Side-chain replacements in a nanobody against a Pedomonas DUF2293 protein

Target, a DUF2293 domain-containing protein from Pedomonas (possibly one domain of it): MASGARQLWAERVRARFPACPGYFRDEIAERLAVRLVPPGLERQAVEEMARSVIRHQLTDYDSLLAEHTLSREEARQIVEMEVEDWLAEWQGGKA

Starting nanobody, numbered sequentially along the chain: QVQLQESGGGLVQAGGSLRLSCAASGRTSEIAVMGWFRQAPGKEREFVAAVKRISGTTYYADSVKGRFTISRDNAKNTVFLQMNSLKPEDTAVYYCAGAVTAPRIREPEGYDYWGKGTQVTVSS

Modelled complex:
């Protein structure tokens, strides 16, 4: 039985990112379910977790860090456009 | 959830060209990377080329750079491999593959869906 917290977070992810595949929606919800998110910050928490999941699972971010020639900020800047493109895709669409 | 079907394989003389196609169907929106691998008899499956769906970034094995071009048609969920200047060493079964995640693009273990393969035979 999935926890009630995980189910509630999955519903919030679905509301914010309706085109997010279930694989990623479940991942985001699971990570949020074990965090202390202050009341009123749920939408921001969903968006920040979605960005983190995209960076690590859908971009070259970890590979860039493994080369040890870039700071975390530099690696984030390199992949920023791709992260935004994925977020737009998850928000509903082909635009 | 995702089905991949290759086509376009065949017999061709050295120096010739072939174009492989891979049609994807099912829940294709979850696919982040489409790629091509090949396997010659008695050898391990090796990376050939890949393309990311959203960014369009392409990747190639050194052995095929300059001769092979990967491209995709988003409207048809189809990926192509244009193979020019073919050599007998390119003889293999070519497999289309799809990955839900991107970090292991050059490794077969990073791919979640596989086609059945199409034979490419390059004669001297």

All structures and outcomes below were predicted by a model, and none was tested experimentally.

1. I54->N. Binder I54, in CDR2, lay against target D85, W86 and E89. The candidate was predicted to stick far worse than the starting design. The model could not place it reliably, probably because a small polar amide was a poor substitute for hydrocarbon against the W86 ring.

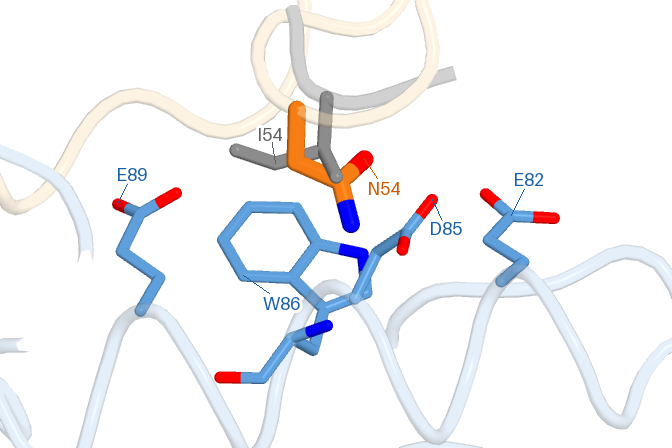
I54->N near target E82, D85, W86 and E89, with the old side chain gray, the new one orange and target residues blue. Throughout, dashed lines are the polar contacts of just the one model drawn; the text counts only contacts that most of the models share.

2. P108->I. Binder P108, in CDR3, had no consistent contact with the target. The model indicated essentially unaltered binding. Isoleucine also stayed clear of the target, which likely explained the indifference, and P108 was retained.

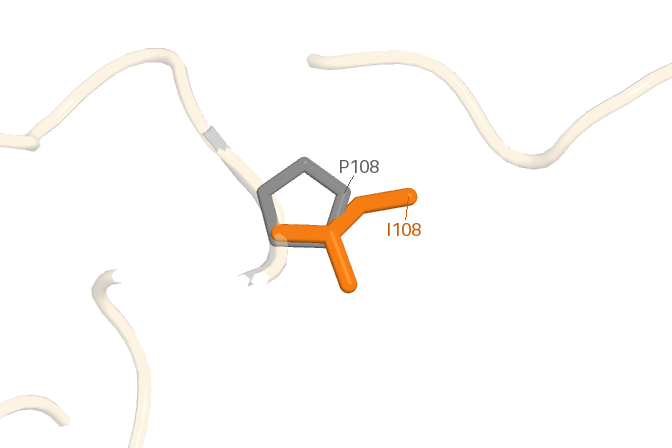
P108->I, with no target residue close enough to draw.

3. T101->K + A102->G. In CDR3, T101 rested on target F24 and Q57, while A102 touched L58 and made a backbone-to-backbone hydrogen bond with Q57. Swapping in the pair left a weaker predicted binder. K101 hydrogen-bonded to Y23 and met Y23 and Q57, but not F24; G102 kept the backbone bond and lost L58. Reduced nonpolar contact was a plausible cause, though neither replacement could be blamed individually.

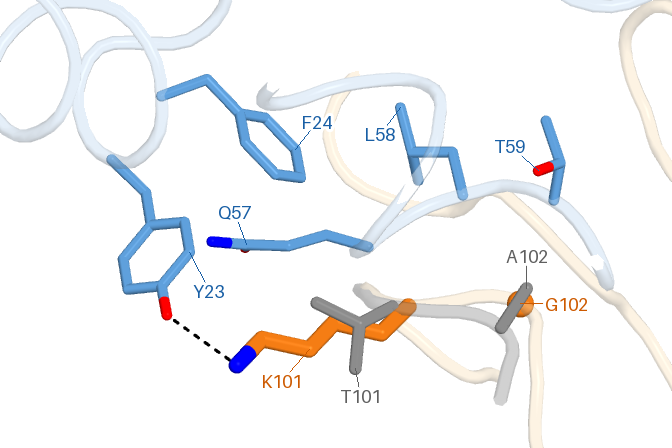
T101->K + A102->G near target Y23, F24, Q57 and L58.

4. R53->D + A102->G. Binder R53, in CDR2, formed a salt bridge with target E89, and A102 engaged Q57 and L58. Relative to the best design so far, computed affinity was sharply lowered. No dependable binding pose emerged. Aspartate would have put a negative charge beside E89, making repulsion a likely contributor, but the glycine's share remained unknown.

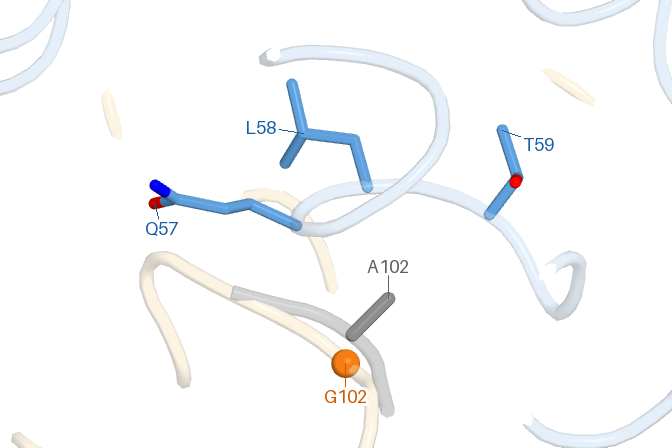
A102->G near target Q57, L58 and T59, with the candidate overlaid on the earlier design's pose.

5. P103->Y. Binder P103, in CDR3, sat against target Q57. The replacement seemed to enhance predicted affinity, and this candidate became the best design so far. Y103 only grazed H56 and Q57, so contacts did not explain the gain. Removing proline's backbone constraint may have helped the loop settle.

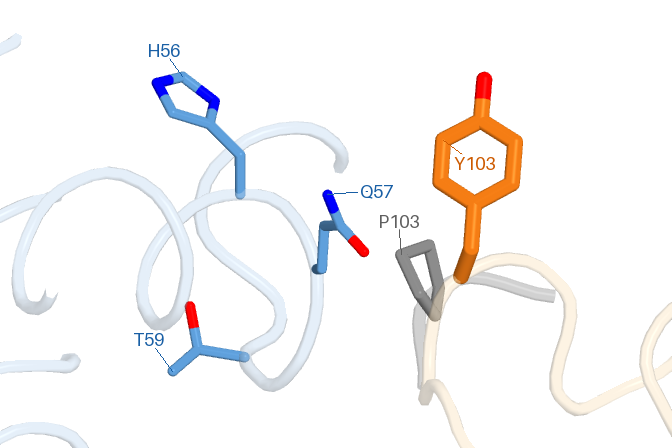
P103->Y near target H56, Q57 and T59.

6. R53->M + I54->R. Binder R53 paired with target E89, and I54 covered D85, W86 and E89. This candidate was predicted to stick far worse than the best design so far. Its position on the target was uncertain. Moving the positive charge along by one residue removed both the original salt bridge and the aliphatic side chain against W86, and either loss could have mattered.

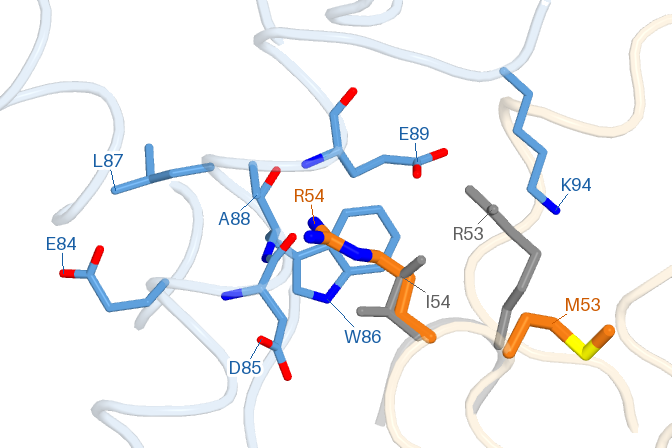
R53->M + I54->R near target D85, W86 and E89, with the candidate superimposed on the earlier design's pose.

7. V33->L + I54->L. Binder V33, in CDR1, had no persistent target contact, whereas I54 met D85, W86 and E89. The model indicated improved binding, and both replacements were carried forward. L33 remained off the target, L54 touched the same residues as isoleucine had, and Y103 now rested more fully on Q57. Leucine may have fitted better at 54 or supported the loops indirectly from 33; the effects were not separable.

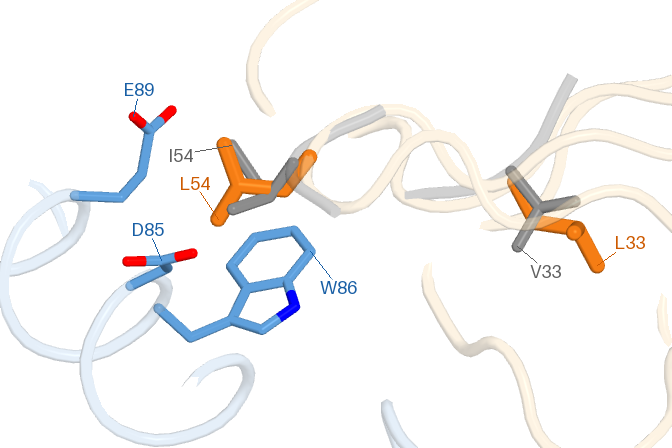
V33->L + I54->L near target D85, W86 and E89.

8. Y103->N. Binder Y103 leaned on target Q57. Swapping in asparagine gave a stronger predicted binder, which became the best design so far. N103 preserved the Q57 contact and added a hydrogen bond to the backbone of target H56. Its short amide apparently suited that polar backbone better than a bulky ring did.

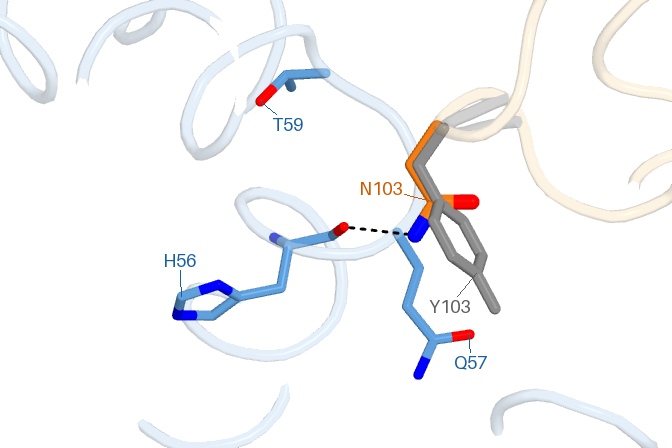
Y103->N near target H56, Q57 and T59.

9. L54->P. Binder L54 spanned target D85, W86 and E89. Against the best design so far, computed affinity was lowered. P54 retained D85 and W86 but no longer reached E89, although binder R53 gained contact with W86. Proline was probably too short or too constraining to fill leucine's place.

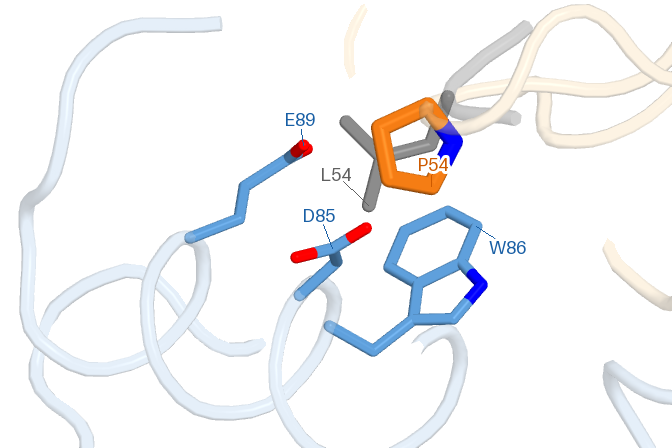
L54->P near target D85, W86 and E89.

10. T101->N. Binder T101 now lay against target Y23 and F24. The replacement seemed to diminish predicted affinity. N101 hydrogen-bonded to Y23 and touched F24 and Q57; binder K52 gained a hydrogen bond to the L58 backbone, while N103 lost its bond to H56. As with the earlier lysine, bonding to Y23 accompanied a poorer result, suggesting that compact threonine fitted these aromatic rings better.

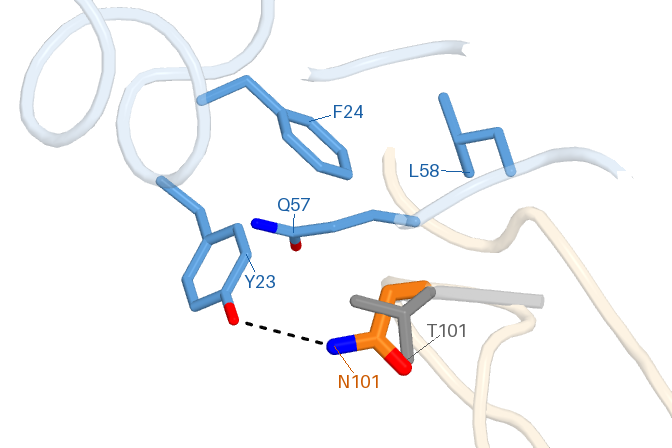
T101->N near target Y23, F24, Q57 and L58.

11. N103->P. Binder N103 hydrogen-bonded to the target H56 backbone and touched Q57. The candidate, with the original proline restored, was predicted to stick far worse than the best design so far. P103 kept the Q57 contact but could not donate a hydrogen bond. Since tyrosine had also outperformed proline without that bond, backbone restriction probably added to the cost.

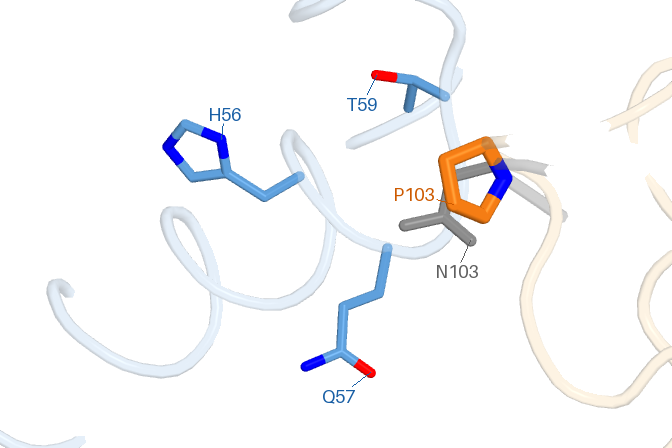
N103->P near target H56, Q57 and T59.

12. R53->F. Binder R53 was salt-bridged to target E89. The model indicated impaired binding. F53 found no lasting contact with the target, even with W86 nearby. This isolated replacement suggested that the position was useful for its long, positively charged reach toward E89.

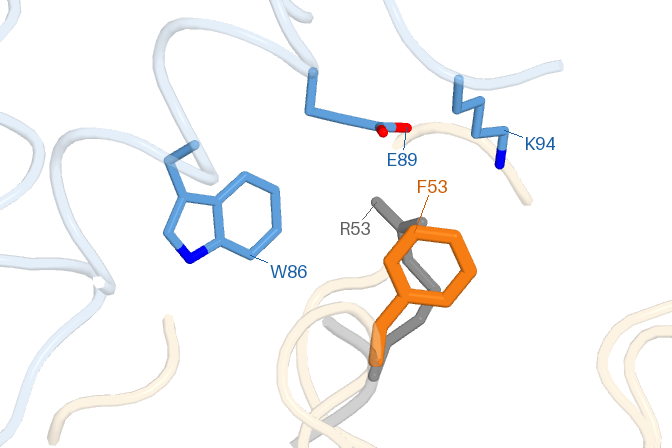
R53->F near target W86, E89 and K94.

13. L54->F. Binder L54 nestled against target D85, W86 and E89. Swapping in phenylalanine left a weaker predicted binder. F54 touched D85 and W86 but not E89, and R53 picked up W86. Elsewhere, Y59 lost its packing against target D60, V100 lost Y23, and N103 lost its H56 hydrogen bond. The larger ring may have shifted the whole nanobody, so hydrophobicity alone appeared insufficient.

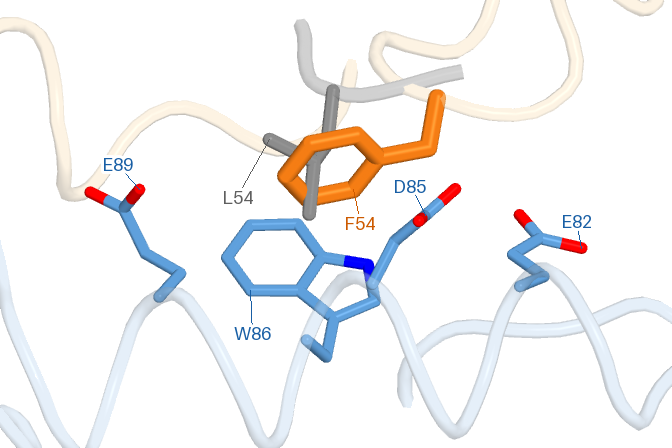
L54->F near target E82, D85, W86 and E89.

14. A32->P + T101->D. Binder A32, in CDR1, touched target W86, and T101 met Y23 and F24. Relative to the best design so far, computed affinity was greatly lowered. The model settled on no trustworthy pose. Proline may have distorted CDR1, or aspartate may have brought an unfavorable charge against the aromatic rings; this candidate could not distinguish the two.

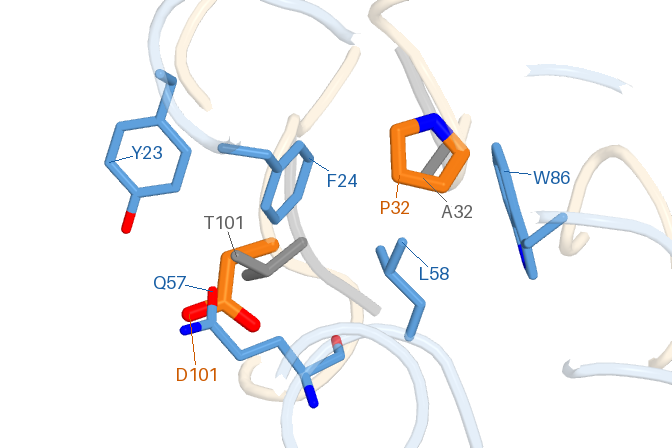
A32->P + T101->D near target Y23, F24, Q57 and W86.

15. Y59->F. Binder Y59, in CDR2, hydrogen-bonded to target D60 and lay against it. The replacement seemed to diminish predicted affinity. F59, lacking only the hydroxyl, had no stable target contact. The salt bridge from K52 to D60 and the contact of T101 with F24 also disappeared, suggesting that the hydroxyl helped organize the interface around D60.

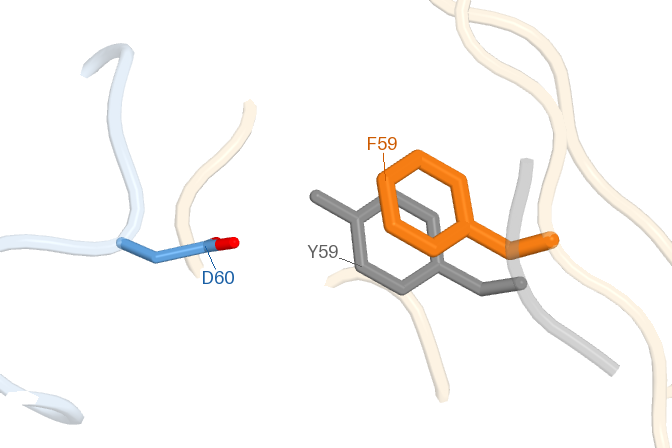
Y59->F near target D60.

16. L54->I + N103->S. Binder L54 contacted target D85, W86 and E89, while N103 bonded to the H56 backbone and touched Q57. The candidate was predicted to stick less well than the best design so far. I54 kept leucine's partners and K52 gained a hydrogen bond to the L58 backbone, but S103 merely brushed H56 and Q57. Serine was perhaps too short to replace the amide, though the return to isoleucine could also have contributed.

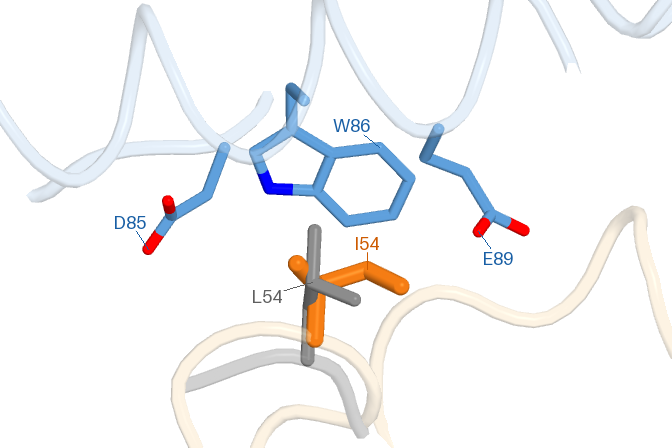
L54->I near target D85, W86 and E89.

17. K52->I. Binder K52, in CDR2, formed salt bridges with target D60 and E82. The model indicated severely impaired binding. I52 made only glancing contact with E82 and W86. A shorter, uncharged side chain could not link the carboxylates, which was the likely reason for the large loss.

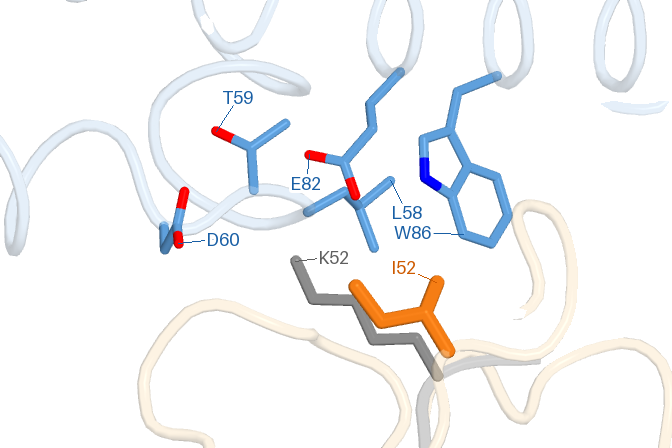
K52->I near target D60, E82 and W86.

The best design overall was candidate 8, which differed from the start by V33->L + I54->L + P103->N. It was predicted to bind far better than the starting nanobody, with a confidently modelled interface.

Final sequence: QVQLQESGGGLVQAGGSLRLSCAASGRTSEIALMGWFRQAPGKEREFVAAVKRLSGTTYYADSVKGRFTISRDNAKNTVFLQMNSLKPEDTAVYYCAGAVTANRIREPEGYDYWGKGTQVTVSS

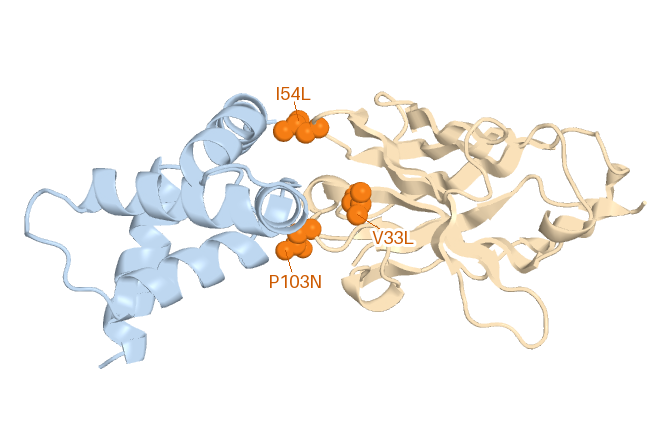
The whole final complex, with the target pale blue, the binder pale orange and side chains that differ from the start as orange spheres.

Against this target, the predictions favored a CDR2 that answered the acidic surface: lysine at binder 52 between target D60 and E82, arginine at 53 toward E89, and tyrosine at 59 offering its hydroxyl to D60. Position 54 called for a medium-sized aliphatic side chain against D85, W86 and E89. Leucine was the one carried forward, though its advantage over isoleucine was never isolated from other replacements. Binder A32 also touched W86, and S55 touched E82.

In CDR3, the favored design held compact V100 and T101 against target Y23 and F24, with A102 meeting L58 and bonding backbone to backbone with Q57. Asparagine did best among the residues tried at 103, reaching the H56 backbone. V100 and S55 were never varied, and A32 and A102 changed only in pairs, so their individual requirements stayed open.

The predictions argued against removing the positive charge at 52 or 53, dropping the hydroxyl at 59, placing asparagine, proline or phenylalanine at 54, using longer polar side chains at 101, and having proline at 103. A new hydrogen bond was no guarantee of better predicted binding when existing contacts were lost alongside it.